# Nanobody design against a LytTR family regulator

This site asks a binder to satisfy two kinds of chemistry at once: the backbone hydrogen bonding of a strand, and a neighboring helix where nonpolar surface lies among polar and charged side chains. The target is a two-component transcriptional regulator of the LytTR family, and the binder is a 126-residue nanobody. Every structure and binding outcome here is computed rather than measured.

Target: MIQVVIIEDEFNAQNTLSKLLEYTQKDIEIIAKIDSVDKAIQFLKTHTPDLVFMDIELIGGNAFSILDALKNISFKIIFTTAYDDFAIQAIRVDAVDYLLKPIDSDELTACVDRFRVAYKQDKKLKNLEKKVEAFEAKEEQKNLLIKTTQEQHILPLNDIIRCQSDGSYTIFYTADKKIMSARNLKYYENILSDQIFVRVHQSHLVNINYIESIILSNILLKDGEKIPLASRKKSYLKQFLANL

Starting nanobody: QVQLVESGGGLVQAGGSLRLSCAASGNIDRILSMGWYRQTPGSQRELVATISYSRYGNAGNTNYVDSVKGRFTISGDNAKNTVYLQMSSLKPEDTAVYYCNLLSVDEPRLGVYNYWGQGTQVTVSS

Structure prediction before any mutation:
Amino acid sequence: MIQVVIIEDEFNAQNTLSKLLEYTQKDIEIIAKIDSVDKAIQFLKTHTPDLVFMDIELIGGNAFSILDALKNISFKIIFTTAYDDFAIQAIRVDAVDYLLKPIDSDELTACVDRFRVAYKQDKKLKNLEKKVEAFEAKEEQKNLLIKTTQEQHILPLNDIIRCQSDGSYTIFYTADKKIMSARNLKYYENILSDQIFVRVHQSHLVNINYIESIILSNILLKDGEKIPLASRKKSYLKQFLANL
Amino acid sequence: QVQLVESGGGLVQAGGSLRLSCAASGNIDRILSMGWYRQTPGSQRELVATISYSRYGNAGNTNYVDSVKGRFTISGDNAKNTVYLQMSSLKPEDTAVYYCNLLSVDEPRLGVYNYWGQGTQVTVSS
């Protein structure tokens, strides 16, 4: 899913663009709608969307005030404007397009399609960079300390097949044993979420290297075990695996 | 109605430490980020530190203004909607009113809301 932010201070314009995107674009998710320069700067300093629709004229400044406040911009921008004379300024910002208000659905689709081309290329490069980093990190094998009631275990992350919730405890599954930890699944999700583990169900955290396939509402593991997959996680997991 | 209550400010000698805390209460849909800004008389508020949250509530990235990197640490207790600023190796130029900030999103409309605390004074004497 392409993460989209709308920066527009007029409610009707904001709502119109939101509805057009939801109606015409099935692979996007609007994650925020922002109506001021100050809120936009605060949001963009702490969150990184894929695509931003940005009105040039905003209360409290203009779109370029937002861009000047940010040091590095990793998202793509589509400007929206009521004025046809903006095109020259839009060219100065890398990977930018623009739309005249009132926004036409065919023009919106054409702009988003041009973004999709650039986005697909950048994602391929980013995935290559992640694969190189993961390969290099393989030689510095990461371990997890697991405390049980009687002992402490040190397990390489790659040896952990999955984690399962058992009330307030977590069961770790490896090829040859099960380890029950006194910490809940949420605690381990927080530690492992930036690693090779994905939370696929309220009760299950799964190592992606052990996933064989996705079958209906289940994940089939390489050892033959079937793990329930929450319906809202299905699209995310399929996209994640397809991009490996 | 969201309320932010700061605590932990005060007077400290240069080189000393303080810990600020900010508790958010009221009806908050989803927190996007919490953080600290500071202001001296006659100046605009400047960012000090922020901590972001994922859509699942996990603590994410921290961000710091260059002048406090290595000296200040932001942390959060998401279960209590509370953020902390551990300030170490304080300098007289750190003297300011420190404001807590909370940025939230309204889940159904996806509107972003910005909330500020009353501020707490930090004074670093030489």

Numbering is sequential along each chain, not by an antibody scheme. Initially, the binder's CDR3 residues Leu110 and Val112 pair with the backbone of target Lys33, while its Leu32 and Leu103 meet target Phe43. Binder Arg55 and Asp66 form salt bridges to target Glu29 and Lys71, respectively. Each design is built on and compared with the best so far, called the reference.

## 1. T50R and Y56K

In CDR2, Thr50 rests against target Thr46, while Tyr56 has no steady partner. Relative to the starting nanobody, these swaps are likely very detrimental to binding. No reliable pose emerges, so neither added positive charge can be singled out. Both swaps are dropped.

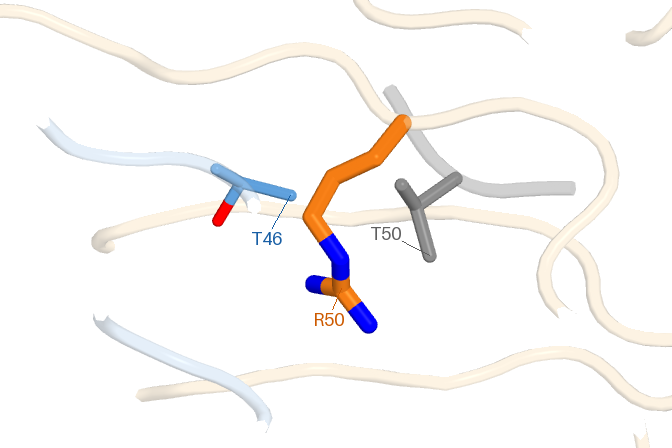
T50R beside target Thr46, with the old side chain gray, the new one orange and target residues blue. These views use one predicted model apiece and draw its polar contacts as dashes; the text goes by what most predictions agree on, which may be fewer bonds.

## 2. S52G and Y56W

Ser52, also in CDR2, lies against target Thr46, and Tyr56 still lacks a partner. Given these swaps, the design is expected to far surpass the reference in binding.

Gly52 only grazes target Thr46 and His47, while Trp56 reaches target Arg199 and Lys233. Binder Leu47 and Leu103 gain contacts with target Lys45 and Lys39, respectively. Binder Thr50 leaves target Thr46, and binder Asn114 loses its hydrogen bond to target Gln42. Glycine may let the loop settle, and the broad indole may suit the long cationic side chains, but neither swap is isolated. Both carry forward.

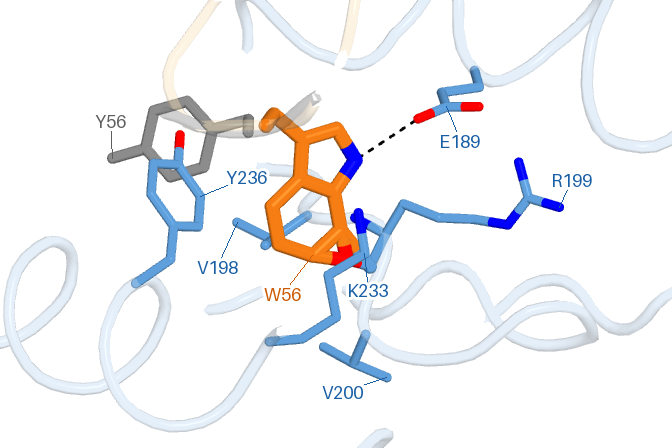
Y56W with target residues including Arg199 and Lys233.

## 3. L103D

Leu103 in CDR3 sits against Lys39, Gln42 and Phe43 of the target helix. With L103D, the binder is predicted to bind much more loosely. It cannot be placed with confidence. Burying a carboxylate beside phenylalanine probably costs more than the nearby lysine repays, and leucine stays.

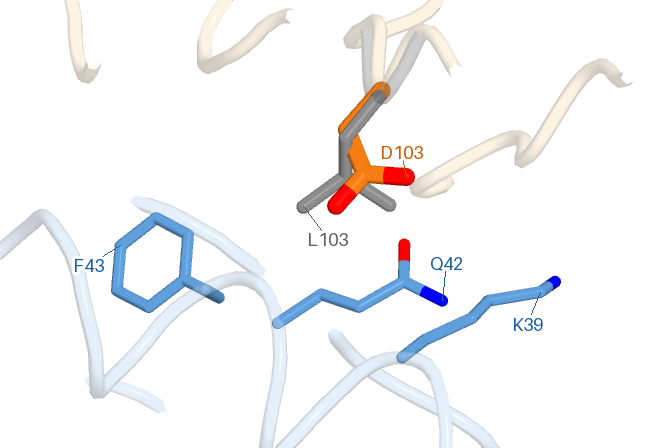
L103D with target Lys39, Gln42 and Phe43.

## 4. G52K

Binder Gly52 brushes target Thr46 and His47. For G52K, the computed result is a large loss of binding relative to the reference. The model finds no dependable pose, perhaps because a long, charged side chain cannot fit at the helix end. Glycine is retained.

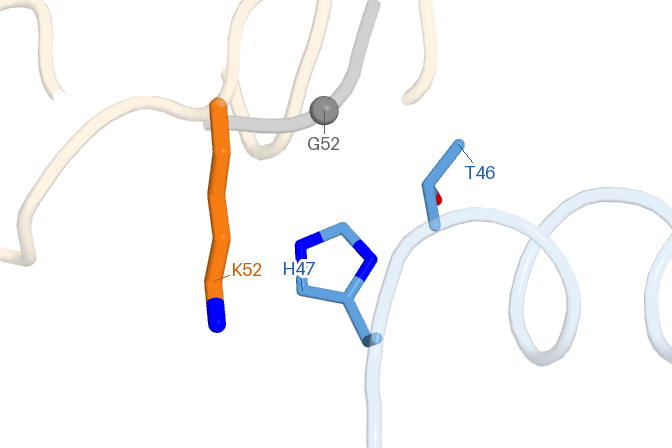
G52K with target Thr46 and His47.

## 5. R30V and V112Y

Arg30 in CDR1 skims target Ile31. Binder Val112 pairs with the backbone of target Lys33 and nestles against Ile34 and Lys39, also hydrogen-bonding to the latter through its backbone. These swaps send predicted binding sharply down. The complex is left uncertain. Tyrosine may be too large for the space between strand and helix, though R30V could contribute. Neither is kept.

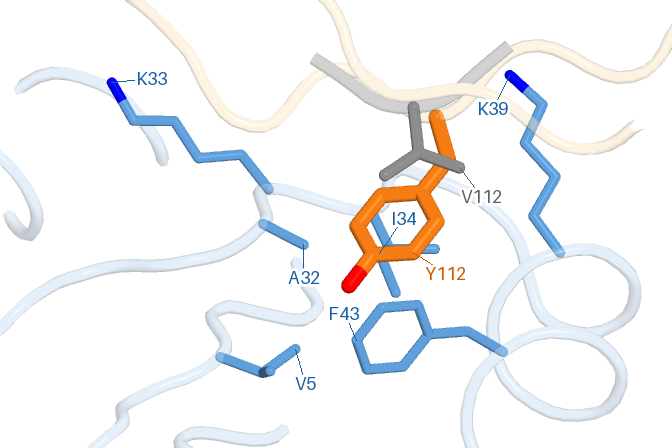
V112Y with target residues including Lys33, Ile34, Lys39 and Phe43.

## 6. L32Y and R55Q

Leu32 in CDR1 contacts target Phe43 and His47, with a backbone hydrogen bond to the histidine. Arg55 in CDR2 pairs with target Glu29. Together, the swaps likely disfavor complex formation strongly.

Tyr32 lies against target Ala32 and Phe43 and hydrogen-bonds to the backbone of target Ile31. Neutral Gln55 gives up the salt bridge, and binder Val112 loses its backbone pairing with target Lys33. Either loss could outweigh the new bond. The reference stands.

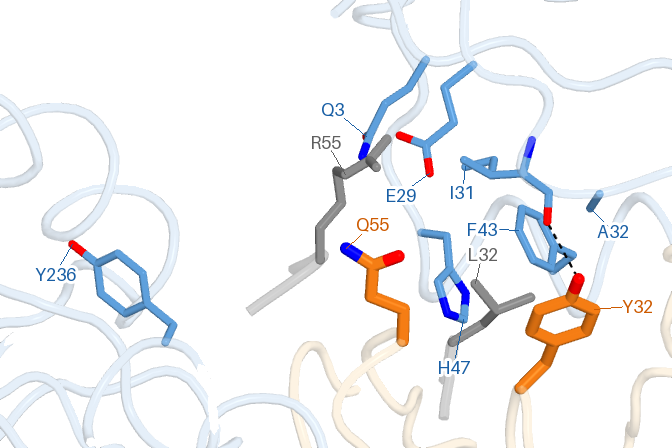
L32Y and R55Q with target residues including Glu29, Ile31, Ala32 and Phe43.

## 7. L32R

Binder Leu32, against target Phe43 and His47, now changes alone. L32R is likely to be highly detrimental to binding. No trustworthy pose results; a long, charged side chain plausibly makes a poor substitute for compact nonpolar packing. Leucine remains.

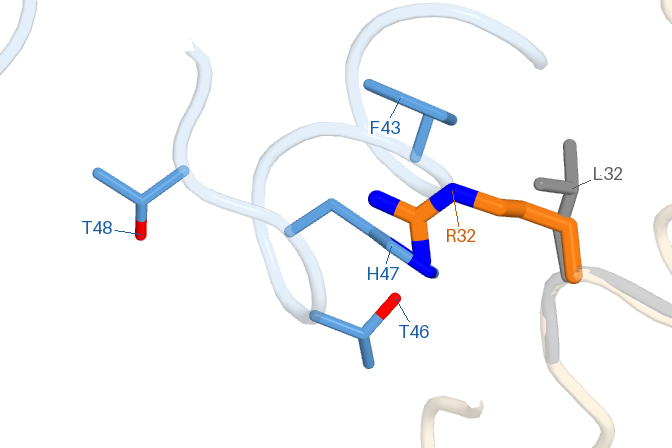
L32R with target Phe43, Thr46, His47 and Thr48.

## 8. Y53H

Tyr53 in CDR2 hydrogen-bonds through its backbone to target His47. Given Y53H, the design is expected to fall far short of the reference. Its placement is unresolved, and the contacts do not explain why, since histidine offers the same backbone. The tyrosine ring, which stays, may help shape the loop.

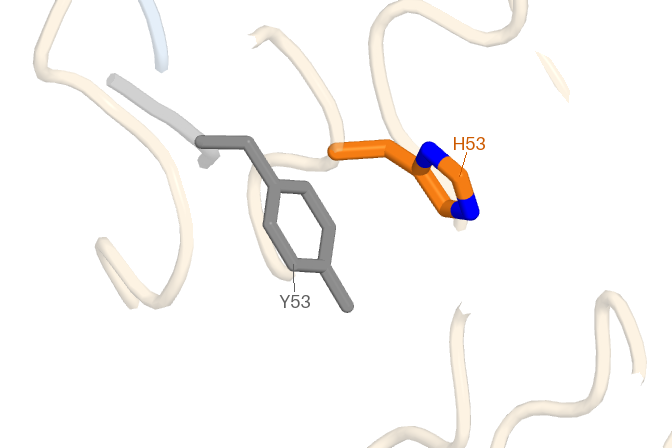
Y53H, with no target residue close enough to be drawn.

## 9. G52Y

Binder Gly52 makes only glancing contact with target Thr46 and His47. Once tyrosine replaces it, the modelled binder holds the target far more loosely. There is no convincing pose. Lysine and tyrosine differ in chemistry but share bulk, which suggests that space is the constraint. The swap is discarded.

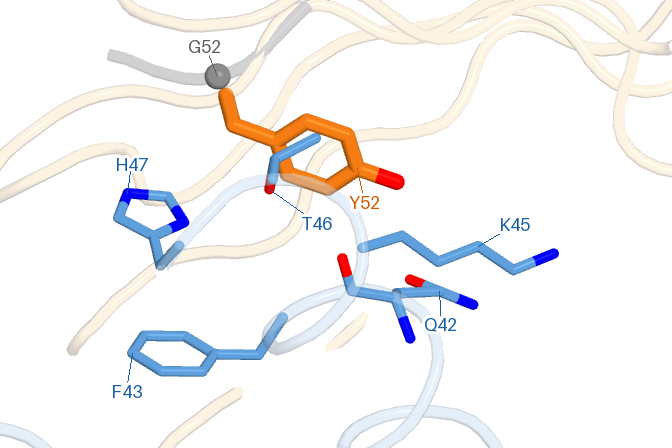
G52Y with target Gln42, Phe43, Lys45, Thr46 and His47.

## 10. L32E

This swap puts glutamate where binder Leu32 meets target Phe43 and His47. The predicted result is a large loss of binding, with no settled pose. Since either charge fares poorly here, the likely need is for nonpolar surface against the phenylalanine. The reference is unchanged.

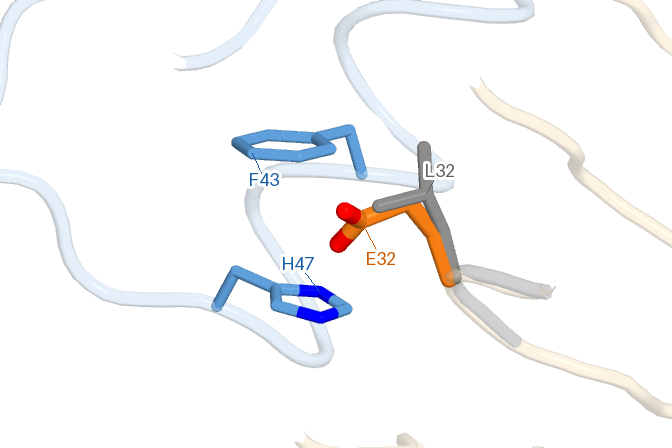
L32E with target Phe43 and His47.

## 11. W56D and L110Y

Binder Trp56 lies against target Arg199 and Lys233. Leu110 in CDR3 touches target Ile30 and Lys33 and pairs with the latter's backbone. With both swaps, computed binding drops steeply, and no pose is credible. Aspartate complements the positive charges but surrenders the ring's packing surface, while tyrosine might crowd the strand. Their effects cannot be separated, and both are dropped.

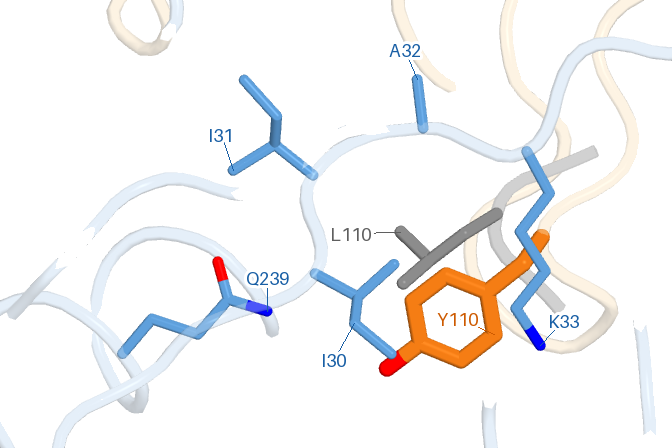
L110Y with target residues including Ile30, Ile31, Ala32 and Lys33.

## 12. N114S

In the reference, Asn114 of CDR3 leans on target Lys39. N114S likely favors complex formation. Serine keeps that contact, the pose shifts, and binder Leu32 no longer packs against target His47. A smaller side chain may allow better seating, although the contacts offer no clear explanation. This design becomes the reference.

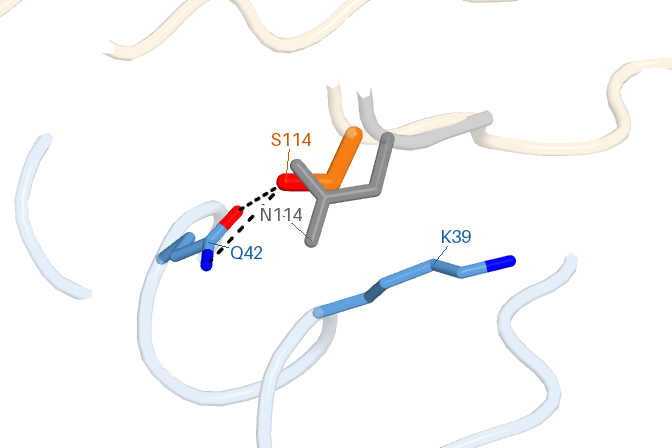
N114S with target Lys39 and Gln42.

## 13. G111L

Gly111, between the strand-pairing residues of CDR3, scarcely reaches target Lys33. G111L is likely beneficial for binding relative to the reference.

Leu111 now lies against that lysine, while binder Leu110 trades its packing there for target Ile31. Leu47 in the binder's framework also gains contact with target Gln42. The new leucine probably helps by covering the hydrocarbon stem of the lysine. The swap carries forward.

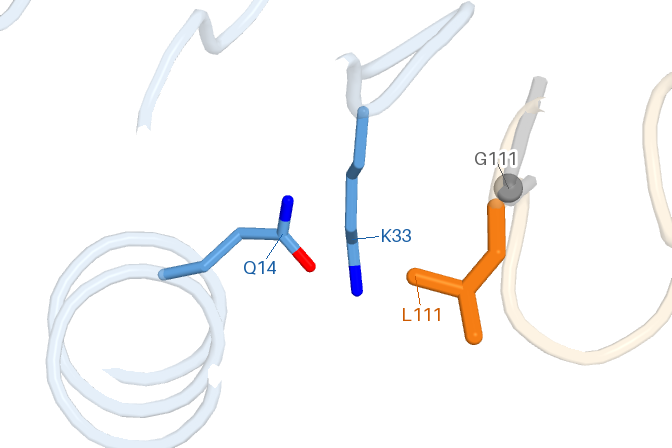
G111L with target Gln14 and Lys33.

## 14. L32Y

Binder Leu32 now rests on target Phe43 and retains its backbone hydrogen bond to target His47. Given L32Y alone, binding is expected to fall far below that of the reference.

Tyr32 keeps both interactions, touches target Ala32 and hydrogen-bonds to the backbone of target Ile31. These contacts do not account for the loss; the larger ring may strain the fit. Tyrosine is thus disfavored even with binder Arg55 present, and leucine stays.

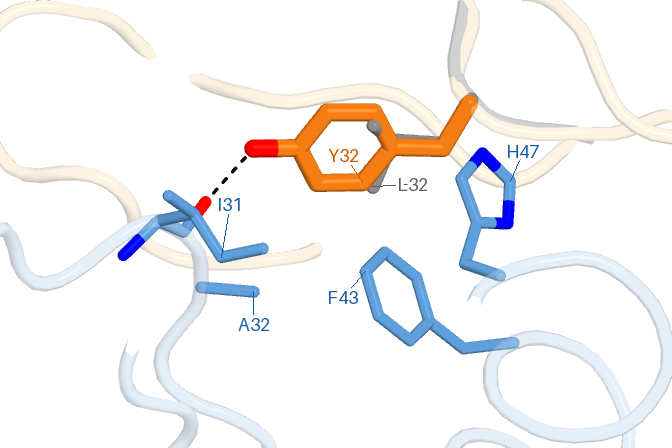
L32Y with target Ile31, Ala32, Phe43 and His47.

## 15. L32S and S33Y

In CDR1, Leu32 covers target Phe43, and Ser33 now hydrogen-bonds to target Gln42. With these swaps, the binder is predicted to bind much more weakly. Its pose is undetermined. Shrinking the leucine may remove nonpolar packing, and enlarging the serine may disrupt a close polar contact. Either could be responsible, and neither is kept.

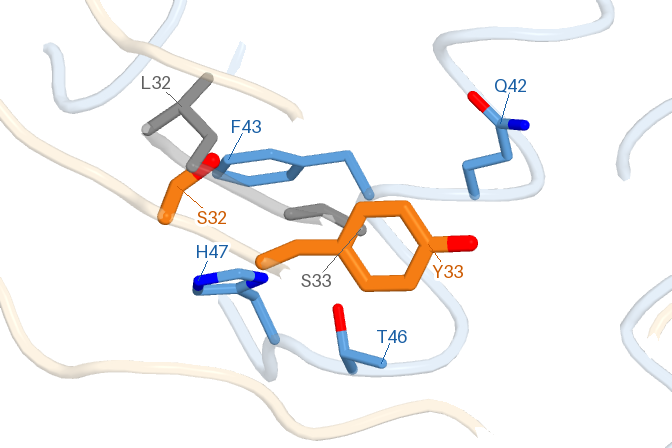
L32S and S33Y with target Gln42, Phe43, Thr46 and His47.

## 16. Y113W

Tyr113 in CDR3 lightly touches target Lys39. For Y113W, the computed result is approximate parity with the reference. Tryptophan makes the same marginal contact, suggesting that its extra surface goes unused. The reference keeps tyrosine.

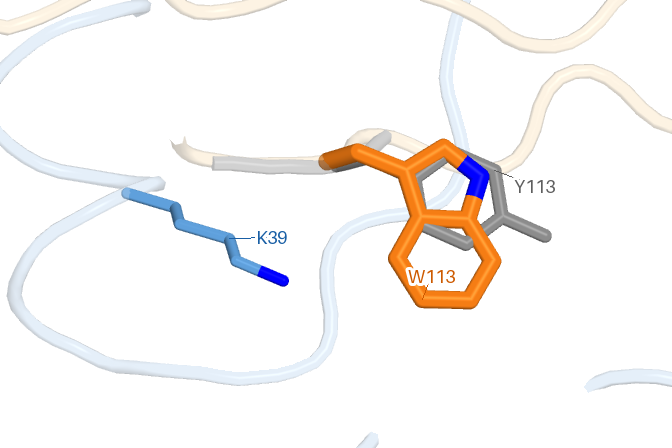
Y113W with target Lys39.

## What the target asks of a binder

The best design carries S52G, Y56W, G111L and N114S. It is predicted to bind far better than the starting nanobody, with a confidently modelled interface.

Final nanobody: QVQLVESGGGLVQAGGSLRLSCAASGNIDRILSMGWYRQTPGSQRELVATIGYSRWGNAGNTNYVDSVKGRFTISGDNAKNTVYLQMSSLKPEDTAVYYCNLLSVDEPRLLVYSYWGQGTQVTVSS

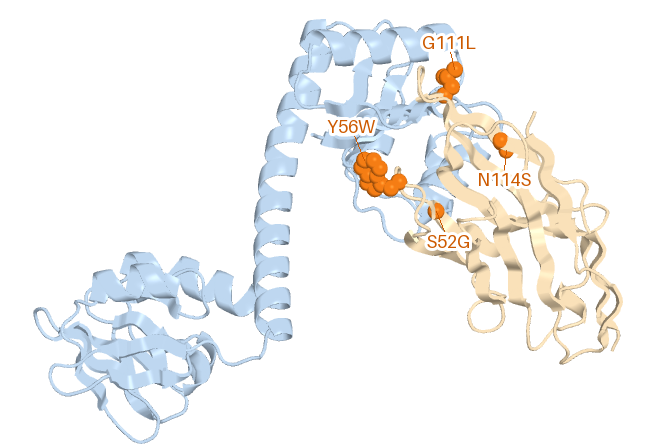
The final complex, with the target pale blue, the binder pale orange and side chains that differ from the start as orange spheres.

Along the target strand, the predictions favor a CDR3 that pairs with the backbone of target Lys33 through Leu110 and Val112, with Leu111 adding aliphatic packing. Nearby, serine is preferred to asparagine at binder position 114, while position 113 accepts tyrosine or tryptophan.

On the helix, they favor leucine at binder positions 32 and 103 against target Phe43. Polar partners accompany this patch: binder Ser33, Tyr37 and Asn101 hydrogen-bond to target Gln42. In CDR2, the favored combination is tiny Gly52 with aromatic Trp56, retaining Tyr53. The salt bridges from binder Arg55 and Asp66 persist, though neither is tested alone.

The predictions argue against charge facing target Phe43, bulk at binder position 52, and tyrosine at binder position 32, even though it adds a hydrogen bond.